# Minibinder design against a sugar phosphate isomerase/epimerase

The target is a sugar phosphate isomerase/epimerase from Propionibacteriales.

Target sequence: MVKLAFSKPTRDAEGQRLLFDRYQQAGYDGLQLKGNQYSPYLDDPARFQAEWGSDPAHVSSLITMNPLDEDGKERLRTLFRFAAAVGSERVVLCHDVPRVGLTDDDLADIARMMSGLGQEASDQGVRLSLHHHTNEPVMHRRDFDVFFDAVQDKAVSLTVDTGHLMKSEVLDIAGLIRDLAPVIDNVHLKDYEDGQFRLLGQGTVEFGDIIDALTTLDASATLCVDEESRAEIFEGMEVSQRFLEGRLVAR

Starting binder: DISEEEAEELIDELRRAYEDDEFDDDDNYYLSYKAFRILFKFMRNNPNPELRWEFEFVIDKIFL

Co-folded model of the target and the binder:
């Protein structure tokens, strides 16, 4: 069966404790952690496991925004080592520059540079996955085509985000998922309406067609409820799981 | 190159801009990437844990 993760920012250790204590009971197979939930432990993965548990489900993926200059690459390499040490499957990386002013050649150059980093991650058993984002280099169909044509050795995978696709007016989200299925390793399920991310089922994203398209993904691909609405943590977990219940099993 | 107090002010500026929905596709995204790079460099060098939580939370809201 497809793995389902949950991801939501927290403001303090109390929120992180709630997240870690409740997600499995709420029906999630893992967590995708935000930076404040893991970054204090990057140089001490054993302390992370002592304080938060050694179950790799607690850290199935790690998401980051990280500069890709030499200093930033060094931090990213530390993150790969942390991920390997705690048993994380994936590092999900956002770009560190806006789209404006970039050419197709610039996108291809970024893809080739990221392929080197993806190989470093893969050498440690960790997937590097690009999170596309509104106003970042890869967001509309041509960008995906240019970038992933330039990726070397399949070293970089794609995390598709349904909320950012809707926000950026990419309306055939299901069609894009089907066309890019060979490179997709992770999908952020995120709803959107009128300038705000919403709880699943409470925005305008057409999840029926999207869920049909998800059946074209490799069996190893994961789904993630990337909960960035204004909901509290437990409401976010329960409403989203209730929305997906039955919808994912039918496929 | 910035002080802890300057980092706090910059994080607060980004948080308020996000909370007030002042970001758009143009100027504010460019400024937020510049601010991100300044803060990222600051945080590499022994940041206050509370300030790191604030930074990472704000980055999540704006960029992730």
């Amino acid at each position: 069966m497809v793995k389902l993760a949950f991801s939501k920012p927290t403001r303090d250790a109390e929120g992180q404790r709630l997240l870690f204590d409740r997600y499995q009971q709420a029906g999630y197979d893992g967590l995708q952690l935000k930076g404040n939930q893991y970054s204090p432990y990057l140089d001490d993965p054993a302390r992370f496991q002592a304080e938060w548990g050694s179950d790799p489900a607690h850290v199935s993926s790690l998401i980051t925004m990280n500069p890709l200059d030499e200093d930033g690459k060094e931090r990213l390499r530390t993150l790969f080592r942390f991920a390997a040490a705690v048993g994380s499957e994936r590092v999900v990386l956002c770009h560190d520059v806006p789209r404006v002013g970039l050419t197709d050649d610039d996108l291809a150059d970024i893809a080739r540079m990221m392929s080197g980093l993806g190989q470093e991650a893969s050498d440690q058993g960790v997937r590097l996955s690009l999170h596309h984002h509104t106003n970042e280099p890869v967001m509309h169909r041509r960008d995906f085509d240019v970038f992933f044509d330039a990726v070397q050795d399949k070293a970089v995978s794609l995390t598709v985000d349904t909320g950012h696709l809707m926000k950026s007016e990419v309306l055939d989200i299901a069609g894009l998922i089907r066309d890019l299925a060979p490179v997709i390793d992770n999908v952020h399920l995120k709803d959107y309406e009128d300038g705000q991310f919403r709880l699943l089922g409470q925005g305008t994203v057409e999840f029926g067609d999207i869920i049909d398209a998800l059946t074209t993904l490799d069996a190893s691909a994961t789904l993630c409820v990337d909960e960035e609405s204004r909901a509290e943590i437990f409401e976010g977990m329960e409403v989203s799981q209730r929305f997906l219940e039955g919808r994912l099993v039918a496929r | 190159d910035i002080s802890e107090e300057e980092a706090e002010e910059l994080i607060d500026e980004l948080r308020r801009a996000y909370e007030d929905d002042e970001f758009d596709d143009d100027d504010n995204y460019y400024l937020s990437y510049k601010a991100f790079r300044i803060l990222f460099k600051f945080m590499r060098n022994n940041p206050n844990p509370e300030l790191r939580w604030e930074f990472e939370f704000v980055i999540d809201k704006i960029f992730l």

All structures and outcomes here are model predictions, and none comes from an experiment.

## 1. Y30E/L64E

Y30E/L64E is predicted to improve on the starting binder. At the binder's C-terminus, E64 keeps the leucine's packing against target I63, T64 and C94 and adds hydrogen bonds to the target's M65 backbone and H131. This site seems to reward a polar group that leucine cannot supply. In helix 2, E30 still touches target P98 and also reaches V100. Either replacement could be responsible, and both enter the working design.

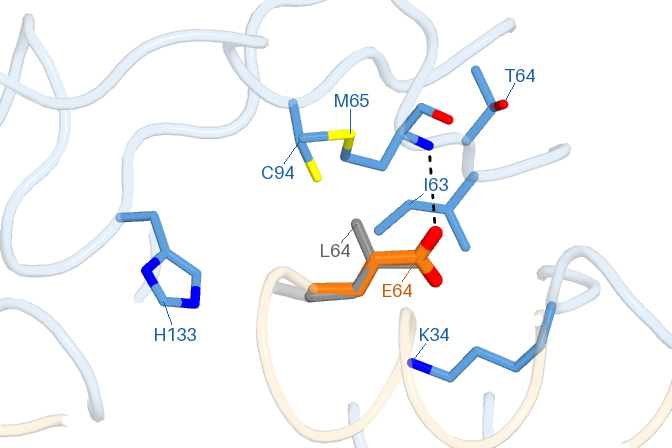
L64E near target I63, T64, M65 and C94, with the old side chain gray, the new one orange and target residues blue. In every panel, a dashed line is a polar contact in that particular model; a bond that most other predictions lack is treated as absent in the text.

## 2. R44A/E64R

With R44A/E64R, the binder is expected to bind far worse than the working design, and it has no reliable placement on the target. Binder R44 only grazes target D71 and R75, so alanine removes little. The likelier cause is E64R, which puts a longer, oppositely charged side chain into a closely packed site.

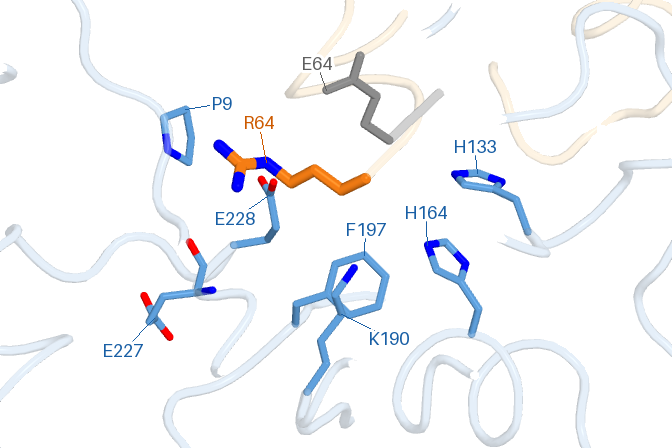
E64R overlaid on the earlier design's pose, near target H133, H164, K190 and E228.

## 3. F57L/I59L/F63N/E64F

For F57L/I59L/F63N/E64F, predicted affinity falls sharply, leaving no dependable pose. In helix 3, binder F57 lies against target P9, T10 and R11, while binder I59 and F63 cover target M65. The replacements shrink or reshape these nonpolar contacts and remove the E64 carboxylate, so the damage may be shared.

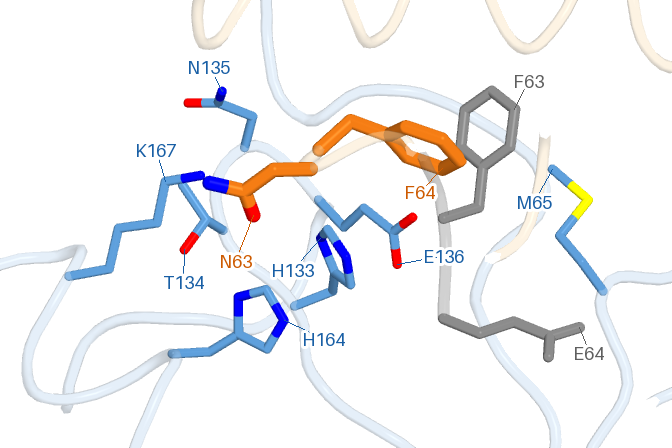
E64F and F63N superimposed on the earlier design's pose, near target M65, H133 and H164.

## 4. F23W/R44Q

The F23W/R44Q variant seems, in the model, to bind about as strongly as the working design. Binder F23 brushes target N135, whereas W23 finds no lasting partner. Q44 touches target D71 and R75 as lightly as arginine does, and gains and losses elsewhere appear to balance. Both positions look peripheral, and neither replacement is kept.

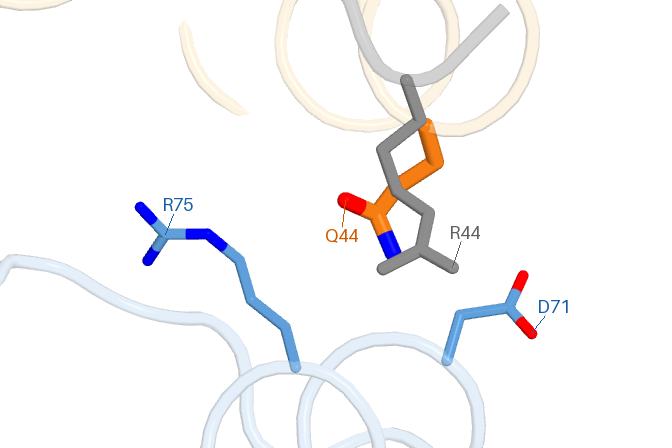
R44Q beside target D71 and R75.

## 5. Y33D/I62Y

Y33D/I62Y is a large predicted regression, with no trustworthy binding mode. Binder Y33 spans target M65, D96, V97 and P98 and hydrogen-bonds to target E136. Aspartate is much shorter and brings negative charge toward an acidic patch, a plausible mismatch. Binder I62 hardly meets target H133, though a bulky tyrosine there could also interfere.

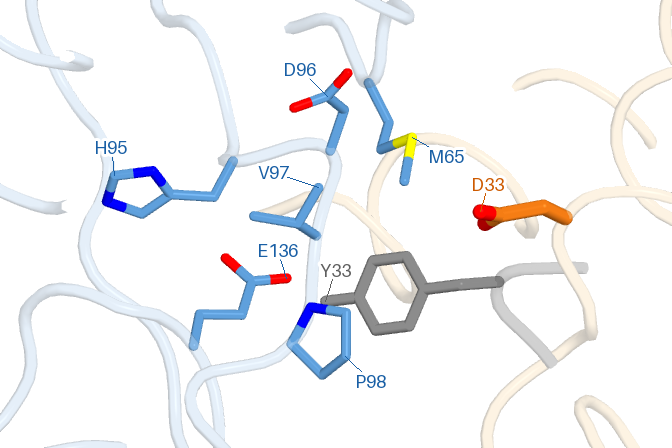
Y33D overlaid on the earlier design's pose, near target M65, D96, P98 and E136.

## 6. D60I/E64D

If D60I/E64D is made, binding is predicted to be far weaker, and the model cannot settle on a complex. Binder D60 pairs with target K34 but also sits near the like charge of target E228. A branched hydrophobe may suit these charged surroundings poorly. D64 keeps the glutamate's charge but may be too short to reach the target's M65 backbone.

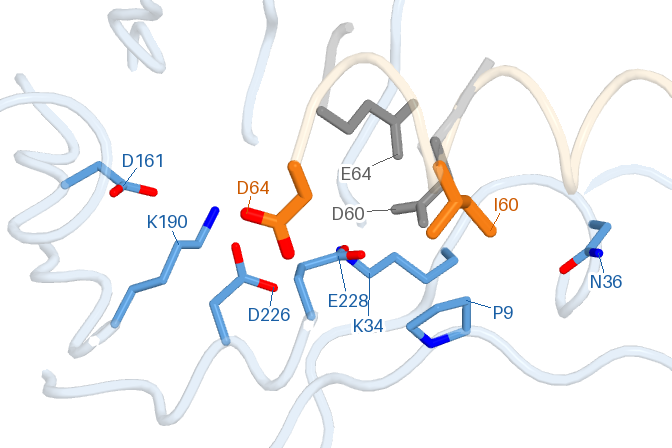
E64D and D60I placed on the earlier design's pose, near target K34, K190 and E228.

## 7. Y33F/R37Y/F63H/E64I

Computed affinity drops steeply with Y33F/R37Y/F63H/E64I, and the pose becomes uncertain. F33 lacks the hydroxyl that bonds to target E136, Y37 cannot form the arginine's salt bridge with target D96, and I64 has no polar tip. H63 also makes the contact with target M65 more polar. No single loss can be blamed.

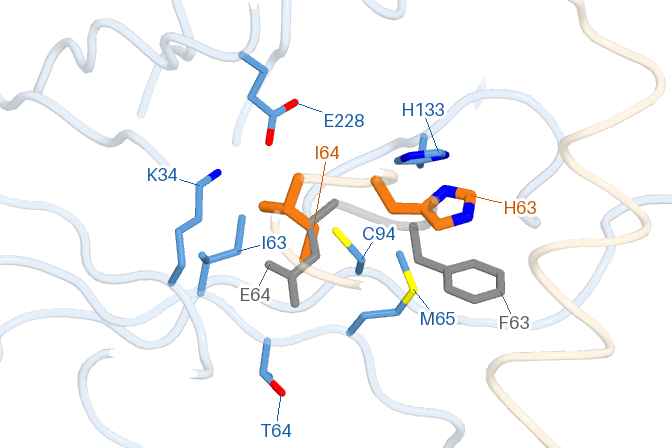
E64I and F63H near target K34, T64, M65 and H133.

## 8. W53Q/I59M

The W53Q/I59M variant is predicted to bind less strongly than the working design. Binder W53 rests on target R11, D12 and N36 and hydrogen-bonds to the backbone of target T10 and R11. Q53 keeps only the bond to R11, and M59 loses the isoleucine's hold on target M65. Lost packing at either position could explain the decline.

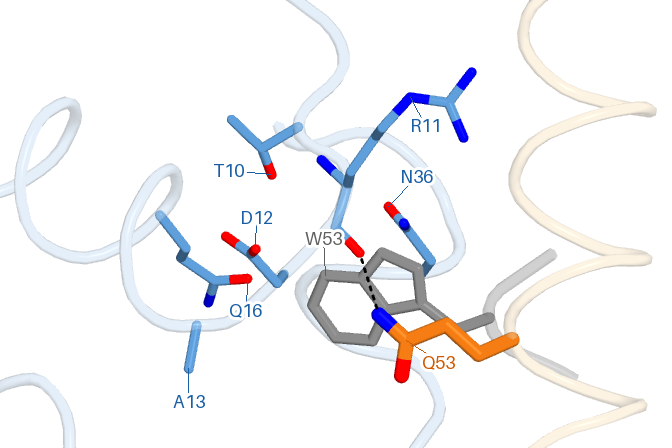
W53Q near target T10, R11, D12 and N36.

## 9. E30D/F40L/F57D/I59V

E30D/F40L/F57D/I59V marks a major step back in predicted binding, with no credible pose. Every replacement is smaller than the residue it displaces. Binder F40 covers target P67 and R75, and binder F57 covers the target's P9–R11 loop, so losing both rings probably costs substantial packing. D30 and V59 also offer less reach toward target P98 and M65, respectively.

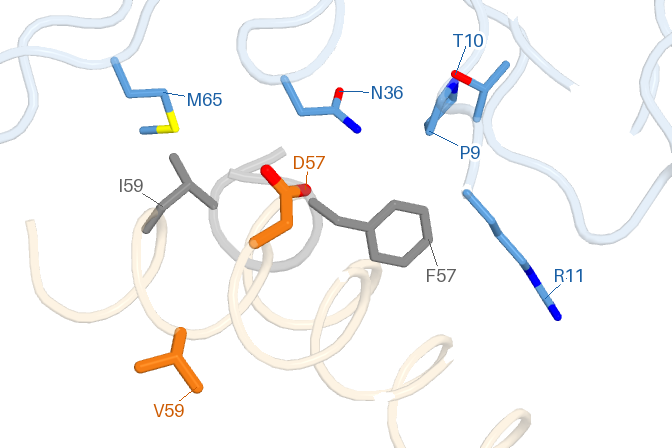
F57D and I59V near target P9, T10, R11 and M65.

## 10. D26Q/F40I/E56R/E64Q

Making D26Q/F40I/E56R/E64Q is expected to weaken binding greatly, and the binder's position is unresolved. Binder E56 hydrogen-bonds to target S39 and the N36 backbone, and arginine reverses its charge close to target R75. The design also gives up the ring of binder F40 and the charge of binder E64. D26Q probably matters least, since that aspartate only skims target N135.

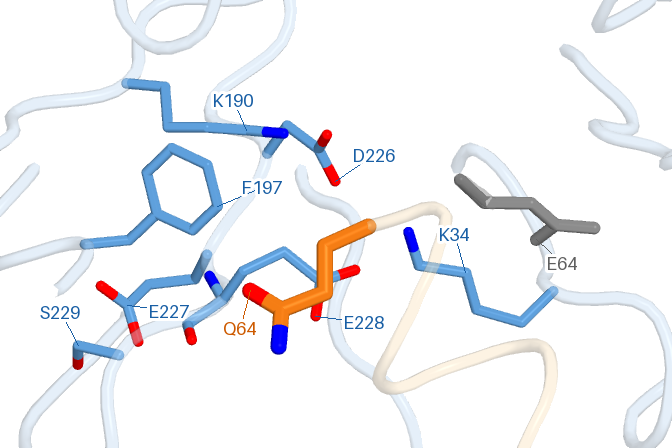
E64Q overlaid on the earlier design's pose, near target K34, K190 and E228.

## 11. E30I/F36Y/F40R/E64Y

With E30I/F36Y/F40R/E64Y, modelled affinity is much lower and no convincing complex emerges. Binder F36 and F40 meet on target P67. Y36 adds a hydroxyl to that nonpolar contact, and R40 brings positive charge toward target R75. Y64 may crowd the terminal site, while the effect of I30 beside target P98 is unclear.

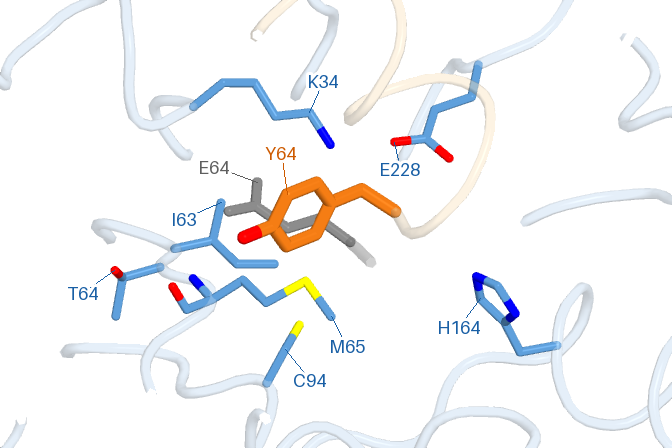
E64Y near target K34, I63, T64, M65 and C94.

## 12. Y29T/D60W

Y29T/D60W appears to bind far less strongly in the prediction, although it keeps a defined pose. Binder Y29 hydrogen-bonds to target H133 and the T134 backbone, whereas T29 scarcely reaches target N135. W60 gains packing on target I63, T64 and C94 and bonds to target E228. It may thereby crowd binder E64, which now lies against the like charge of target E228. New contacts at one position need not help the whole interface.

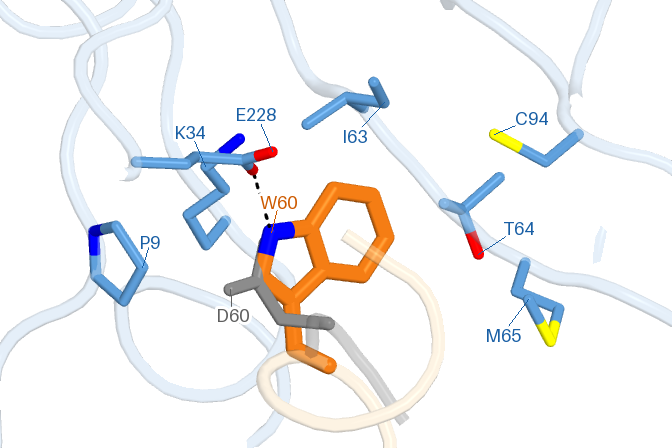
D60W near target P9, K34, I63, C94 and E228.

## 13. F36I/E56Y/F57K/D60E

F36I/E56Y/F57K/D60E ranks far below the working design in predicted binding and lacks a reliable pose. I36 removes the ring over target M65 and P67, and Y56 swaps a hydrogen-bonding carboxylate for a bulky group. K57 puts positive charge beside target R11, while E60 may carry negative charge closer to target E228. Any of these could contribute.

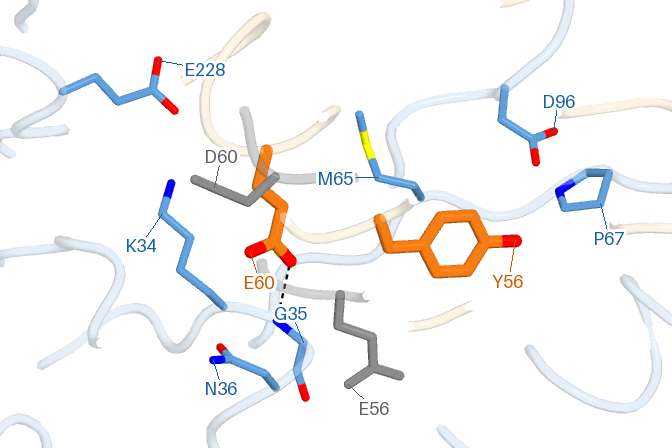
E56Y and D60E near target K34, G35, N36 and E228.

## 14. D60S/K61L

If D60S/K61L is made, the binder is predicted to bind better. S60 still touches target K34, giving up the salt bridge but also the like-charge contact with target E228. L61 trades the lysine's salt bridge with target E228 for packing on target P9. Elsewhere, the binder's E64 backbone bonds to target K34 and binder D21 pairs with target R230, though binder E56 and F63 lose contacts. Neutral side chains seem to suit this stretch of helix 3, and the pair joins the working design.

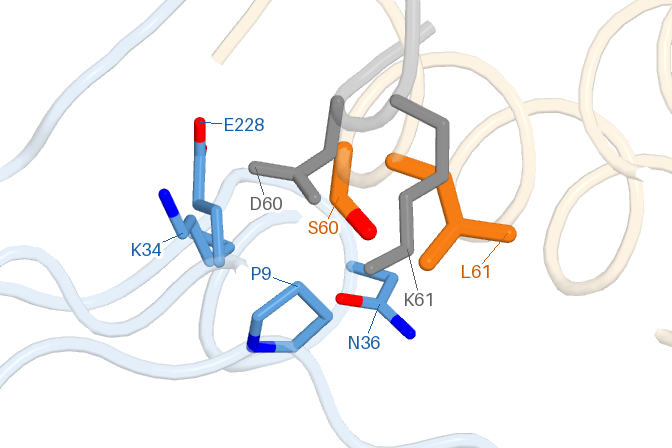
D60S and K61L near target P9, K34, N36 and E228.

## 15. Y33I/R44E/E56K/F57G

Predicted affinity worsens markedly with Y33I/R44E/E56K/F57G, and the model finds no dependable placement. I33 cannot hydrogen-bond to target E136, E44 faces the acidic target D71, and K56 reverses the charge near target R75. G57 removes the packing on target T10 and R11 and may loosen helix 3.

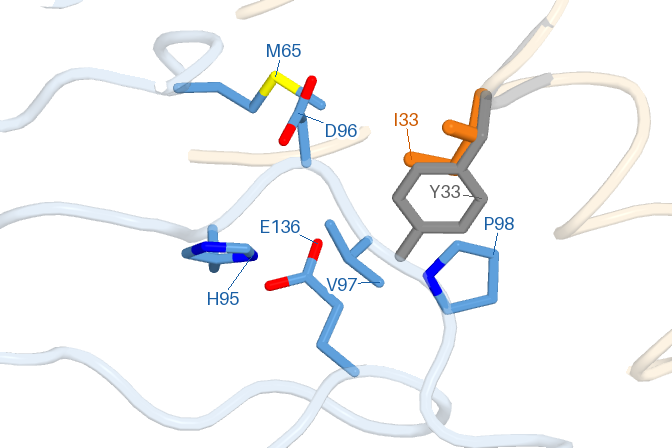
Y33I near target M65, D96, V97, P98 and E136.

## 16. S3T/D21G/Y33K/F36H

The S3T/D21G/Y33K/F36H variant is modelled to bind more strongly than the working design. K33 still packs on target M65, and it forms a salt bridge with target E136 and a hydrogen bond to the target's V97 backbone. H36 preserves the phenylalanine's packing and adds a hydrogen bond to target D96. Binder D26 also gains a salt bridge with target R99.

T3 stays clear of the target, and G21 forfeits the aspartate's bonds to target Q196 and R230. The gain therefore probably comes from K33 and H36 complementing the acidic patch, although neither is tested alone. All four replacements are carried forward.

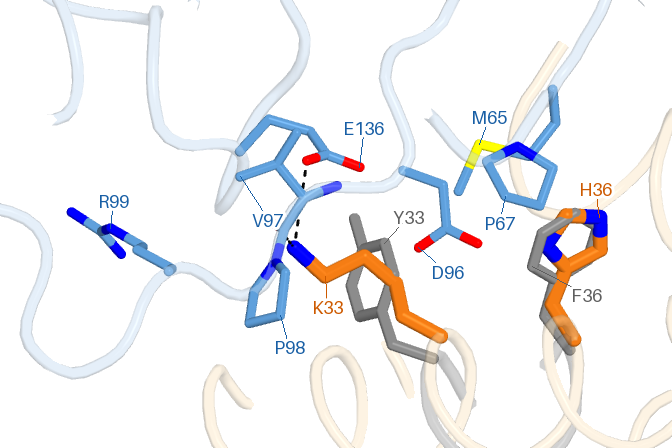
Y33K and F36H near target M65, P67, D96, V97 and E136.

## 17. E30D/F40I

E30D/F40I is a large predicted regression from the working design. Binder E30 now hydrogen-bonds to the target's R99 backbone, but the shorter D30 makes no sustained contact. Binder F40 spreads across target P67, D71, G72 and R75, whereas I40 reaches only P67. The salt bridge from binder D26 to target R99 also disappears. Both positions seem to need their reach, though their effects are not separated.

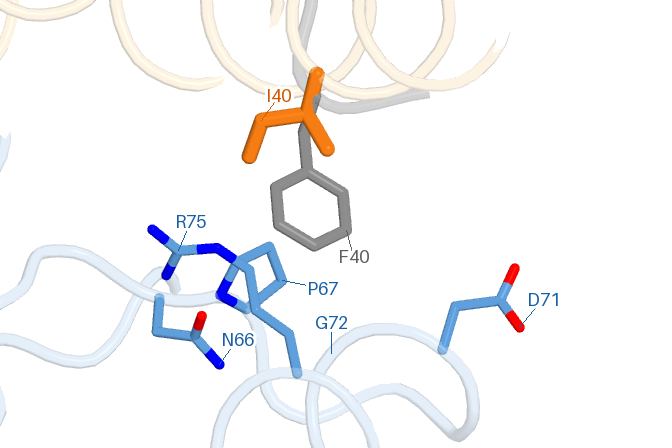
F40I near target P67, D71, G72 and R75.

## What the predictions favor

Design 16 is the best overall, with a confidently modelled interface and far better predicted binding than the start. It carries S3T/D21G/Y30E/Y33K/F36H/D60S/K61L/L64E.

Final binder: DITEEEAEELIDELRRAYEDGEFDDDDNYELSKKAHRILFKFMRNNPNPELRWEFEFVISLIFE

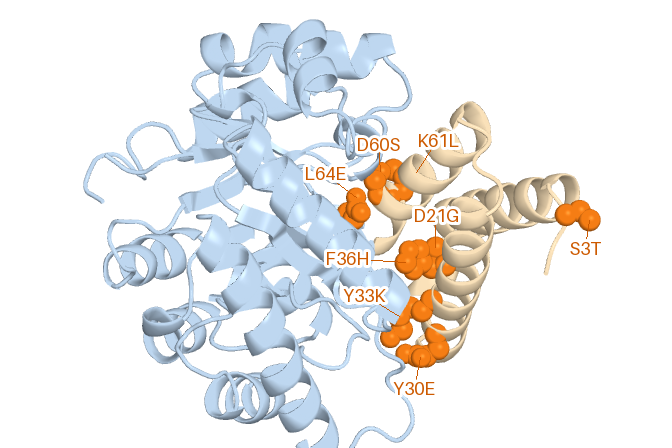
The final complex, with the target pale blue, the binder pale orange and side chains that differ from the start as orange spheres.

Along binder helix 2, the predictions favor hydrogen-bond donors facing the target's acidic D96 and E136: K33, H36 and R37. Binder Y29 anchors on target H133 and N135, binder D26 and E30 engage target R99, and binder F40 supplies a broad ring over target P67 and R75.

Along helix 3, they favor aromatic W53 and F57 against the target's T10–D12 loop and N36, acidic E56 near target S39 and R75, and nonpolar I59 and F63 on target M65. A small neutral residue at binder position 60, paired with leucine at 61, suits target K34 and P9. Glutamate is preferred at the binder's C-terminus, where it bonds to the target backbone and where every design that replaces it fares far worse.

The predictions argue against shrinking the binder's aromatic residues at 29, 40, 53 and 57, shortening E30, placing an acid at 33 or a base at 56, and adding bulk at 60. Binder positions 23 and 44 look more tolerant. Because every design combines replacements, these preferences remain inferences.